Editing an antibody against crayfish ABHD11

The surface this antibody covers combines a helix, bearing both greasy and charged side chains, with neighbouring loops that offer polar groups and backbone for hydrogen bonding. It belongs to the sn-1-specific diacylglycerol lipase ABHD11 of Cherax quadricarinatus, and the sequence shown may be only one domain. Nothing here is measured: all structures and effects on binding are a model's predictions.

Target sequence: MECVLRSTSRCLSFHSHITRLAVTQPKNRQLSTKSQGYEPISMAYTSFQQTGPEKISKEPPVIIMHGLMGSKTNWKSLGKAINAKTGRHVYTVDARNHGDSPHTSQFCYPLLAKDILFFLEEHSISKAVLMGHSMGGRAVMSVALMQV

The binder is an antibody Fv, with heavy (HC) and light (LC) chain variable domains numbered sequentially along each chain.

Starting design: VH: EVQLQQSGPELVQPGASVKISCKTSGYTFTNSYMHWVKQSHGKSLEWIGGIDPRNGIASYKQSFKDKATLTVDKSSSTAYMELNSLTSEDSAVYYCATFKPAYWGQGTLVTVSA VL: DILLTQSPAILSVSPGERVSFSCRASQSVTIFLHWFQQRINGSPRLLIEYATQSVSGIPSRFSGSGSGTDFTLTINSVESEDIADYYCQQGGSSPKTFGSGTKLEIK

Co-folded model of the target and the binder:
């Protein structure tokens, strides 16, 4: 059973590619860590970082999440450009059910937000710039709303 | 029901090695890192390291790099920690755990007798 | 390594009282601070994640506050089953670290 297709109308009601979710209230502030299929997953990613200690930026890294039907490869050129221009470490990630990331039956913005928080913690990133396109933008904004 | 079932208690002599197992069920083994935590009697919890079950790559707290070795067996959904060159300071309860979601094994008591 | 200092080491309270546990980090962990309960002979149990967020299956009397370096776990009306050790844990910096713990005793 998949969140997008069958039972969790919250994911199906967010079919816009514009980041318009964030100013409403977080309807699913808490996701159970004990429910099967509702757990965060480890996202696959591509990393862009300067080599050499003098060139490594101390600014927070940048995390880029693609839109629906996309993958981390959609943002390869932008990720490279941001790294080249700013020196910042950049990650382009695959959202759940996309690219090389795990596929689960549950798929909704609260879970995508939890995946982002889990990614940050797994990589020991306490502060980051989060960027997202369409679906990814709503996931990023959901992370911000969960902080209140 | 999610379970992290650890192997039983170990009583060993100094200088020996032990290998603790952590068999998982009730969730997808490859979706979360497996972490190992030491708790000496009457003391706080100390993170030893974690391992990505997808690729077998582990990271360790510096003080455990020469003490612990983390491995996984995806086919049996089992994680392992081997402790080498045991001393009395290694006597503790050792836990396997996922942090997100937070599931913990029951703990494995290791006693290193002088 | 980020040091998590918990105070006091021991809290002794009567049933029904409000109690607060302090955790201070040596540097900012932003929101990556979590609270665990450990009953005698038990494994740690997650109570609060990301400093303030409730965990499914945890009684509503438990709440968390704070960000950055100063964090508080609160039990608004202590029950006898709350006798345990309480630990904070940070995951924002490697290595992951735990606080020294606070023991809760019920009078």
């Amino acid at each position: 059973m998949e969140c997008v297709l069958r039972s969790t109308s919250r994911c199906l009601s967010f079919h816009s590619h514009i980041t318009r979710l964030a100013v409403t209230q977080p309807k699913n502030r808490q996701l159970s860590t004990k429910s099967q299929g509702y757990e965060p997953i480890s996202m696959a990613y591509t990393s862009f970082q300067q080599t050499g200690p003098e060139k490594i930026s101390k600014e927070p890294p940048v995390i880029i999440m693609h839109g629906l039907m996309g993958s981390k490869t959609n943002w390869k050129s932008l990720g490279k450009a941001i790294n080249a221009k700013t020196g910042r470490h950049v990650y382009t990630v695959d959202a759940r059910n996309h690219g090389d990331s795990p596929h689960t039956s549950q798929f909704c913005y609260p879970l995508l937000a939890k995946d982002i928080l889990f990614f940050l913690e797994e990589h020991s990133i306490s502060k980051a710039v989060l960027m997202g396109h369409s679906m990814g933008g709503r996931a990023v904004m959901s992370v911000a709303l969960m902080q209140v | 029901e999610v379970q992290l079932q650890q192997s039983g208690p170990e009583l060993v002599q100094p200088g020996a090695s032990v290998k603790i197992s952590c068999k998982t069920s009730g969730y997808t083994f490859t979706n979360s890192y497996m972490h190992w935590v030491k708790q000496s009697h009457g003391k706080s919890l100390e993170w030893i390291g974690g391992i990505d079950p997808r690729n077998g790559i582990a990271s360790y707290k510096q003080s455990f790099k020469d003490k612990a070795t983390l491995t996984v067996d995806k086919s049996s959904s089992t994680a392992y920690m081997e402790l080498n060159s045991l001393t009395s300071e290694d006597s503790a309860v050792y836990y396997c755990a996922t942090f997100k979601p937070a599931y913990w094994g029951q703990g494995t008591l290791v006693t290193v007798s002088a | 390594d980020i040091l998590l200092t918990q105070s006091p080491a021991i809290l002794s309270v009567s049933p029904g009282e409000r109690v607060s546990f302090s955790c201070r980090a040596s540097q900012s962990v932003t929101i990556f601070l979590h609270w665990f309960q450990q009953r005698i002979n038990g494994s740690p149990r997650l109570l609060i994640e990301y400093a303030t967020q409730s965990v499914s299956g945890i009684p509503s009397r438990f709440s968390g506050s704070g960000s950055g370096t100063d964090f508080t776990l609160t039990i608004n009306s202590v029950e006898s089953e709350d006798i345990a050790d309480y630990y904070c844990q940070q995951g924002g910096s490697s290595p992951k670290t735990f606080g020294s713990g606070t023991k809760l005793e019920i009078k």

Binder residues carry HC or LC, and residues without a prefix are the target's. Each step edits the reference, meaning the best design so far, and is judged against it.

What does LC S56W do to a CDR-L2 position where serine only grazes S32 and K34? The modelled interface holds steady. The pose shifts, but tryptophan finds no lasting contact, so its bulk appears to go unused. The starting design remains the reference.

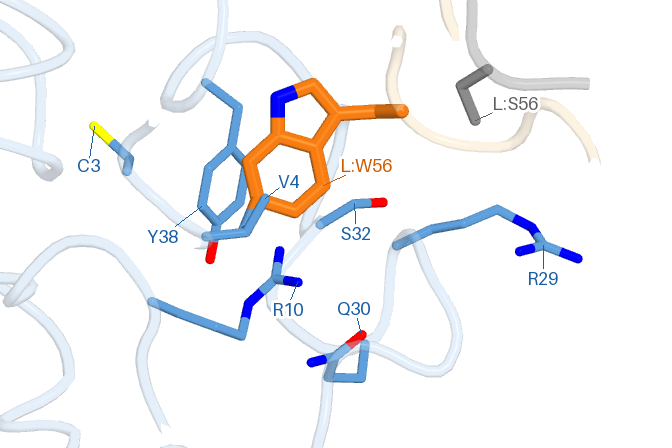
LC S56W near target R29, Q30 and S32, with the old side chain gray, the new one orange and target residues blue. In every panel, a dashed line is a polar contact in that particular model; the discussion ignores those that don't recur across predictions.

How does LC S56L, a smaller hydrophobic replacement for the same loosely placed serine, compare? Again the modelled interface is about the same. Leucine packs against K34 in a shifted pose, plausibly using the hydrocarbon part of the lysine, but gives no reason to change the reference.

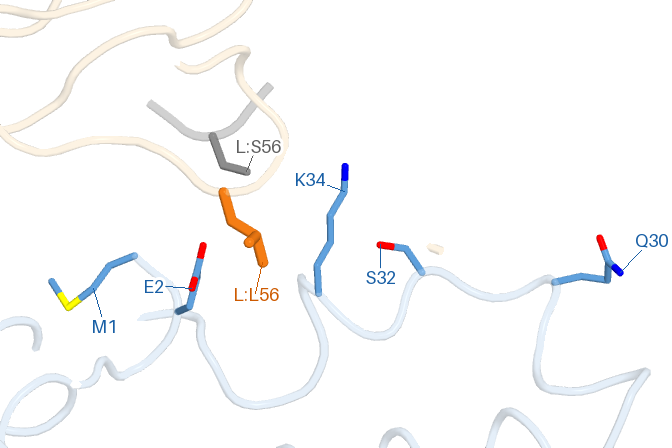
LC S56L beside target Q30, S32 and K34.

What happens when LC F32I removes the CDR-L1 ring lying against L120 and E121? The modelled interface shows little change, and the edit is set aside. Isoleucine keeps the E121 contact but not L120, while the pose moves and LC G92 forms a backbone hydrogen bond with S126. That gain may offset the lost packing.

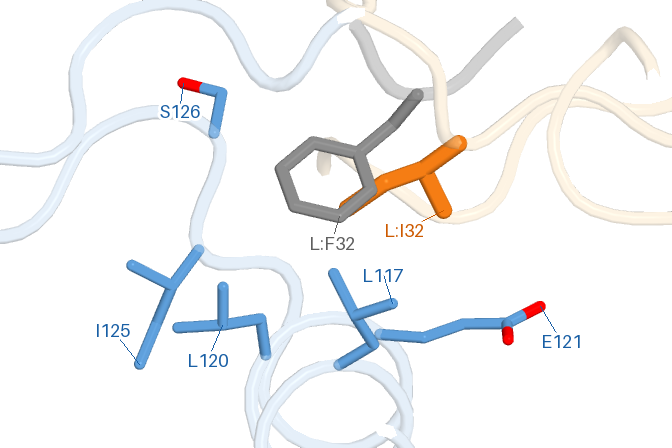
LC F32I with target L117, L120, E121 and S126.

What about LC S56Y, which puts a polar aromatic where serine brushes S32 and K34? This leaves the modelled interface level, and the reference stands. Tyrosine rests on S35, and in the shifted pose LC I31 meets Q147 and LC G92 bonds to S126. New contacts evidently need not add up to an advantage.

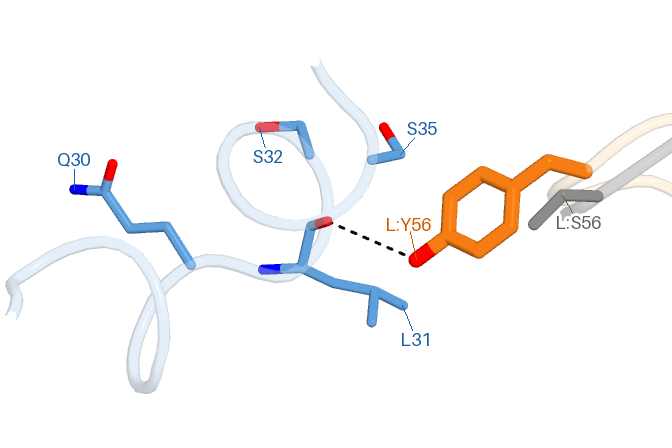
LC S56Y near target L31, S32 and S35.

What follows from pairing HC R54Y with LC H34G? The CDR-H2 arginine hydrogen bonds to the S42 backbone, and the CDR-L1 histidine bonds to and packs against E121. The modelled interface is essentially unchanged, and neither edit is kept. Tyrosine only skims D100 and glycine has no stable partner, but new hydrogen bonds from LC G92 to S126 and LC K96 to S124 may compensate.

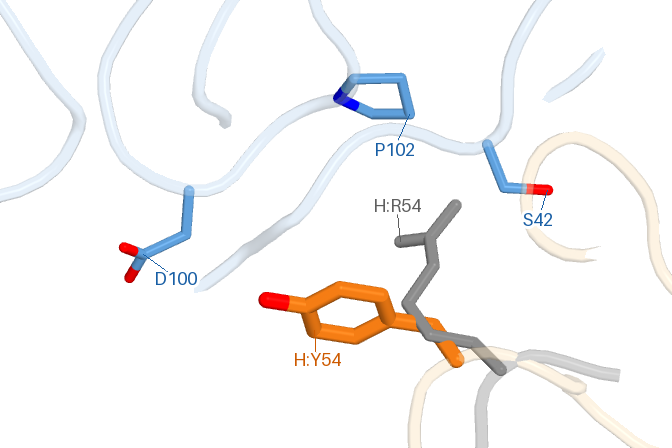
HC R54Y with target S42, D100 and P102.

How does the design respond to HC K100S, which shortens a CDR-H3 lysine packed against F118? The modelled interface improves, and this becomes the reference. Serine still touches F118, and the pose shifts so that HC S32 also packs there while HC F99 settles against E39 and P40. A long, charged side chain beside the target's aromatic ring may have obstructed this fit.

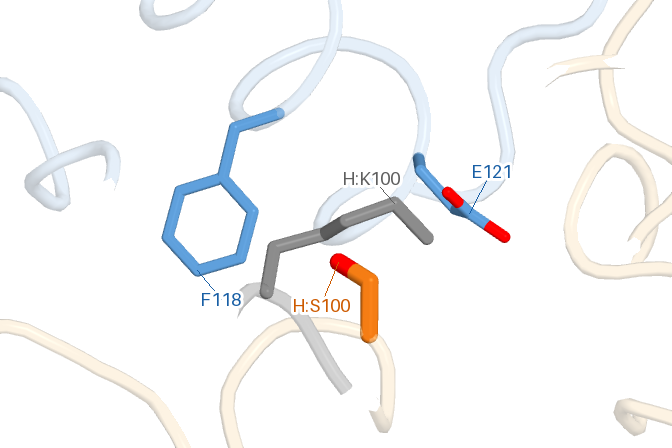
HC K100S near target F118 and E121, with the old binder laid onto the new pose.

What do HC Y33N and HC P101F do together? The CDR-H1 tyrosine packs on E122 and bonds to it through its backbone, while the CDR-H3 proline has no steady contact in the reference. The modelled interface improves greatly, and both edits are carried forward.

Asparagine packs on E122 and hydrogen bonds to it, a natural pairing of amide and carboxylate. The phenylalanine makes no steady contact, yet its neighbours do: HC A102 now packs on T33 and K34, and HC Y103 bonds to the K34 backbone, although LC F32 leaves L117. Replacing proline may let CDR-H3 settle differently, but neither edit can be credited alone.

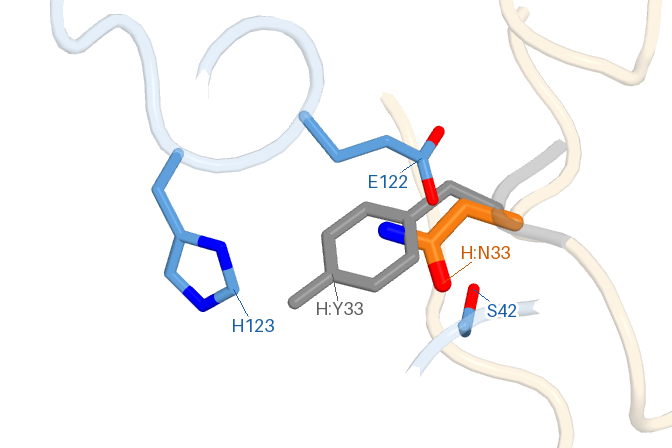
HC Y33N with target S42, E122 and H123.

What comes of combining LC V29T with LC S56W? The CDR-L1 valine lightly touches S126, and the serine now hydrogen bonds to S32 and S35. The modelled interface neither gains nor loses appreciably, so the reference stays. Threonine is as marginal as valine, and tryptophan retains the backbone bond to S32. The HC Y103 bond to K34 and the salt bridge from LC K96 to E121 disappear, and the contacts do not explain why this costs so little.

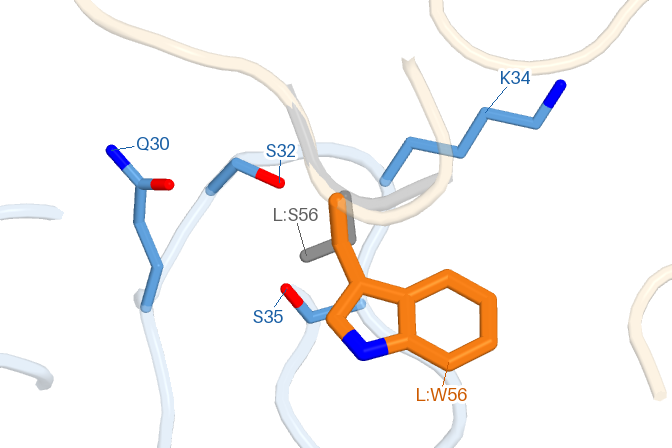
LC S56W beside target S32, K34 and S35.

How does CDR-L3 take LC G91S together with LC K96P? The glycine sits loosely by E121, S124 and I125, while the lysine forms a salt bridge with E121 and bonds to its backbone. The modelled interface deteriorates sharply, and the pair is dropped.

Serine and LC Y50 both hydrogen bond to E121 in a shifted pose, but proline has no steady contact. HC N33 loses its packing on E122, and HC A102 leaves T33 and K34. Since the salt bridge also vanished harmlessly in the previous step, altered loop shape may matter more than lost charge, though the edits cannot be separated.

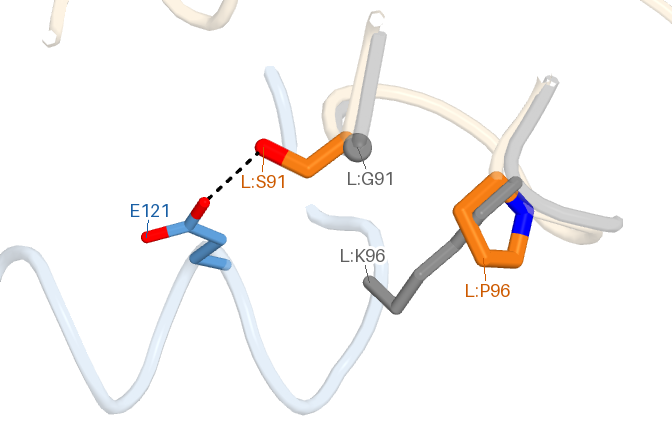
LC G91S and LC K96P around target E121, with the old binder laid onto the new pose.

What is the effect of HC F99L on the CDR-H3 position that packs against E39 and P40? Here the modelled interface deteriorates greatly, and phenylalanine stays. Leucine reaches E39 but not P40. LC F32 regains L117, but HC R54 loses its S42 bond and HC A102 comes off T33 and K34. Aromatic rings pack well against proline, and this one may also brace the rest of CDR-H3.

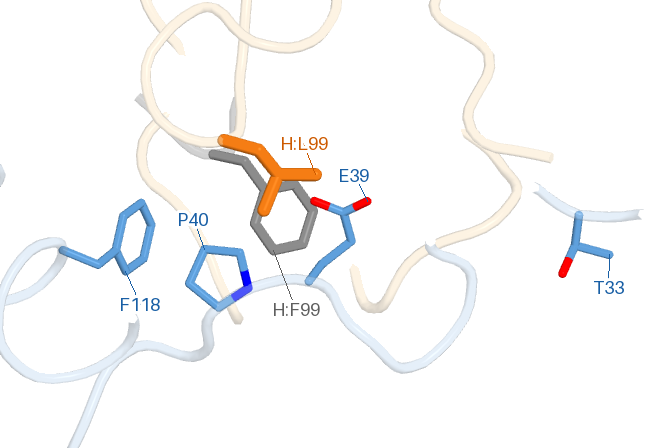
HC F99L with target T33, E39, P40 and F118.

What if HC F99L, again replacing the ring on E39 and P40, comes with LC S93Y, where a CDR-L3 serine grazes S124? A large deterioration of the modelled interface follows, and neither edit is kept. Tyrosine packs on S126 and hydrogen bonds to it, but P40 and the HC A102 contacts are lost again, as is a bond from HC N31 to S42. Leucine alone was enough for a large setback, so it is the likely cause.

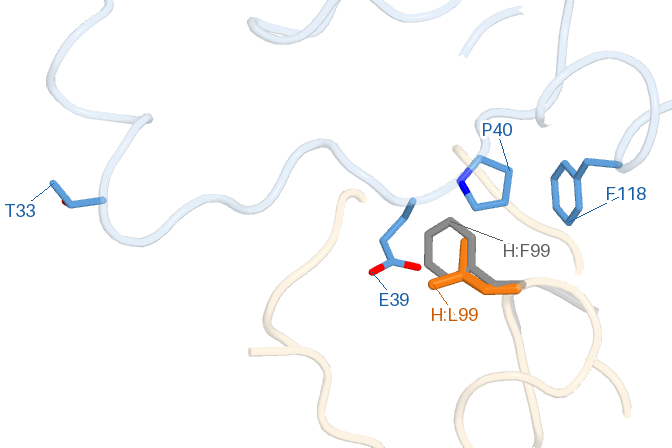
HC F99L, from the paired edit, near target E39, P40 and F118.

How much does the charge introduced by HC N31D matter? This CDR-H1 asparagine packs on I41 and P102 and bonds to S42 through its backbone. The modelled interface deteriorates, leaving the reference in place. Aspartate keeps those contacts, but HC A102 loses T33 and K34, and HC Y103 loses its K34 bond. Negative charge may be unwelcome near the target's acidic residues, though the local contacts do not explain the distant losses.

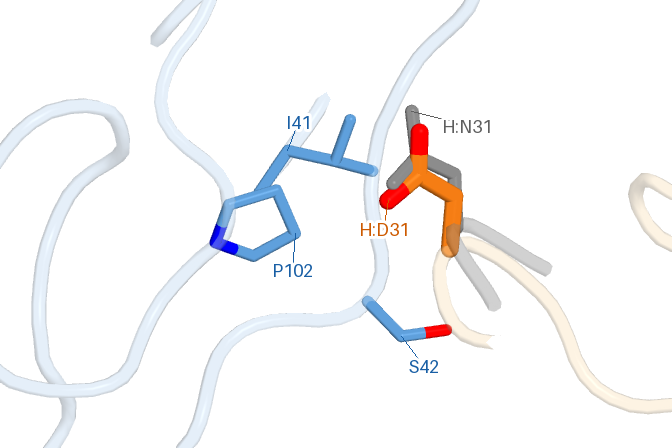
HC N31D beside target I41, S42 and P102.

What does LC F32N make of the site where phenylalanine lies against L120, E121 and S126? The edit causes the modelled interface to deteriorate and is discarded. Asparagine hydrogen bonds to E121 but gives up the packing. LC H34 and LC Y50 stop packing on E121 and L117 respectively, and HC N33 loses its bond to E122. Since isoleucine was tolerated in the starting design, hydrophobic bulk may count for more than aromaticity.

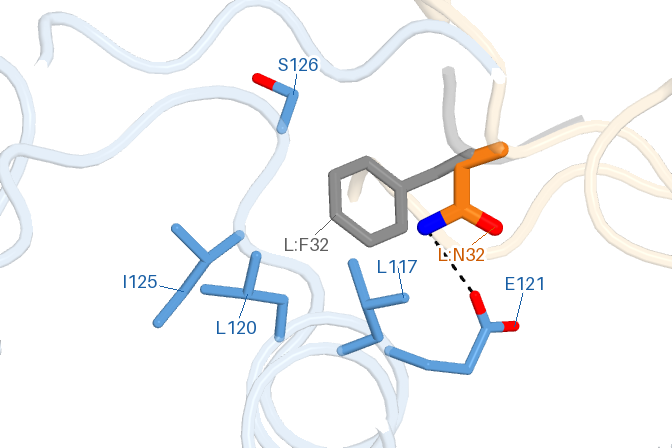
LC F32N with target L117, L120, E121 and S126.

Where do HC A102L and LC S93T lead, given that the alanine packs on T33 and K34 and the serine only brushes S124? They bring a deterioration of the modelled interface and are not retained. Leucine merely grazes E39, and threonine stays loose near S124 and S126. Despite new contacts from LC F32 and LC G91, packing is lost between HC Y103 and K34, LC T30 and S126, and LC E49 and S32. Leucine may be too large for the alanine's niche, but it was not tried alone.

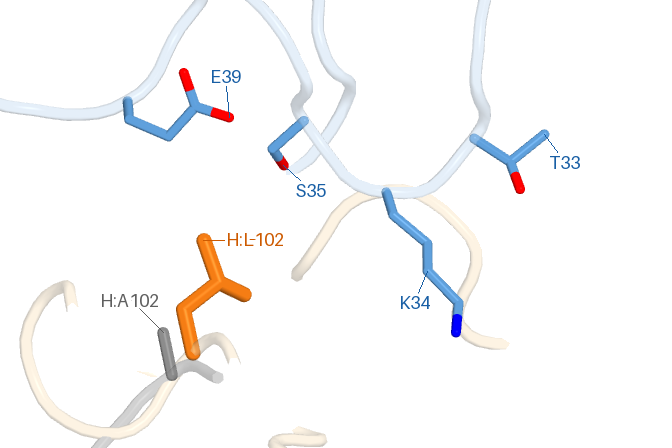
HC A102L near target T33, K34, S35 and E39.

What does LC S93R change by itself at that light contact with S124? The modelled interface stays much as it is, and so does the reference. Arginine only skims S124 and S126, although HC S100 gains a hydrogen bond to E121. The position seems peripheral enough to accommodate a long, charged side chain.

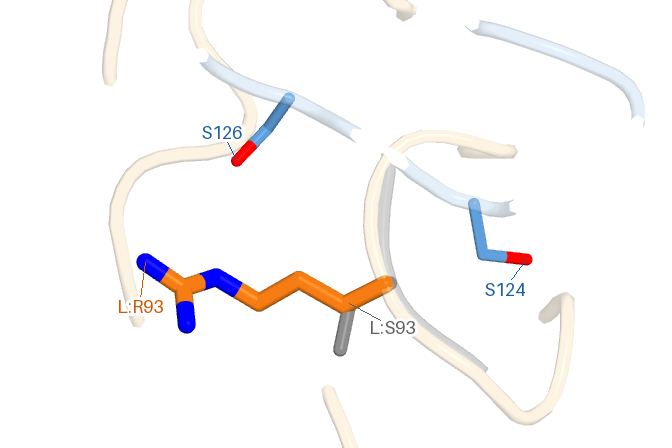
LC S93R beside target S124 and S126.

What happens when LC S56G removes the hydroxyl that bonds to S32 and S35? The modelled interface holds its level, and serine is retained. Glycine preserves the backbone bond to S32, while HC Y103 loses its bond to K34. With both glycine and tryptophan tolerated, the side chain here probably contributes little.

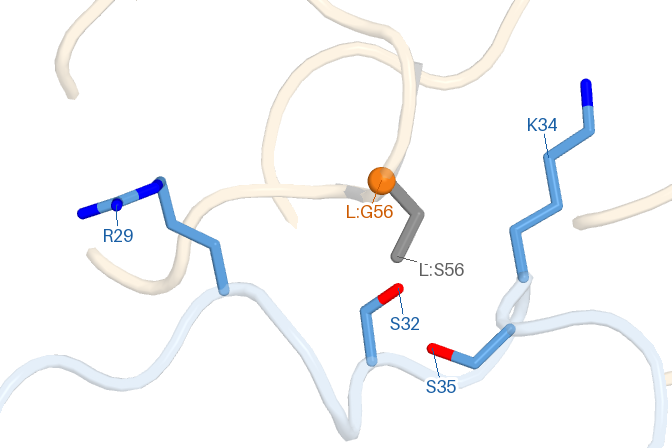
LC S56G with target S32, K34 and S35.

The best design overall carries HC K100S, HC Y33N and HC P101F, and its modelled interface is confidently predicted and greatly improved over the start.

Final design: VH: EVQLQQSGPELVQPGASVKISCKTSGYTFTNSNMHWVKQSHGKSLEWIGGIDPRNGIASYKQSFKDKATLTVDKSSSTAYMELNSLTSEDSAVYYCATFSFAYWGQGTLVTVSA VL: DILLTQSPAILSVSPGERVSFSCRASQSVTIFLHWFQQRINGSPRLLIEYATQSVSGIPSRFSGSGSGTDFTLTINSVESEDIADYYCQQGGSSPKTFGSGTKLEIK

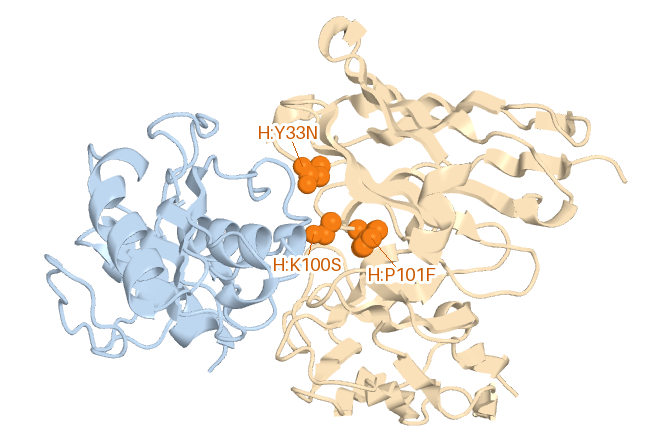
The whole final complex, with the target pale blue, the binder pale orange and the side chains that differ from the start as orange spheres.

Along the target's helix, the predictions favor a small serine at HC 100 beside F118 and hydrophobic bulk at LC 32 against L120 and E121. They also favor asparagine at HC 33, facing E122, in combination with phenylalanine at HC 101. In the final model, LC H34 and LC K96 engage E121 and LC E49 pairs with K114, though no step isolates their value.

Against the target's loops, the predictions favor an aromatic ring at HC 99 on E39 and P40, a neutral amide at HC 31 by I41 and S42, and probably a small residue at HC 102. Its packing on T33 and K34 is lost in most of the designs that deteriorate. LC 56 and LC 93 appear permissive, with little to gain from the replacements tried. The edits to avoid are leucine at HC 99, aspartate at HC 31, asparagine at LC 32, and the pairs LC G91S with LC K96P and HC A102L with LC S93T.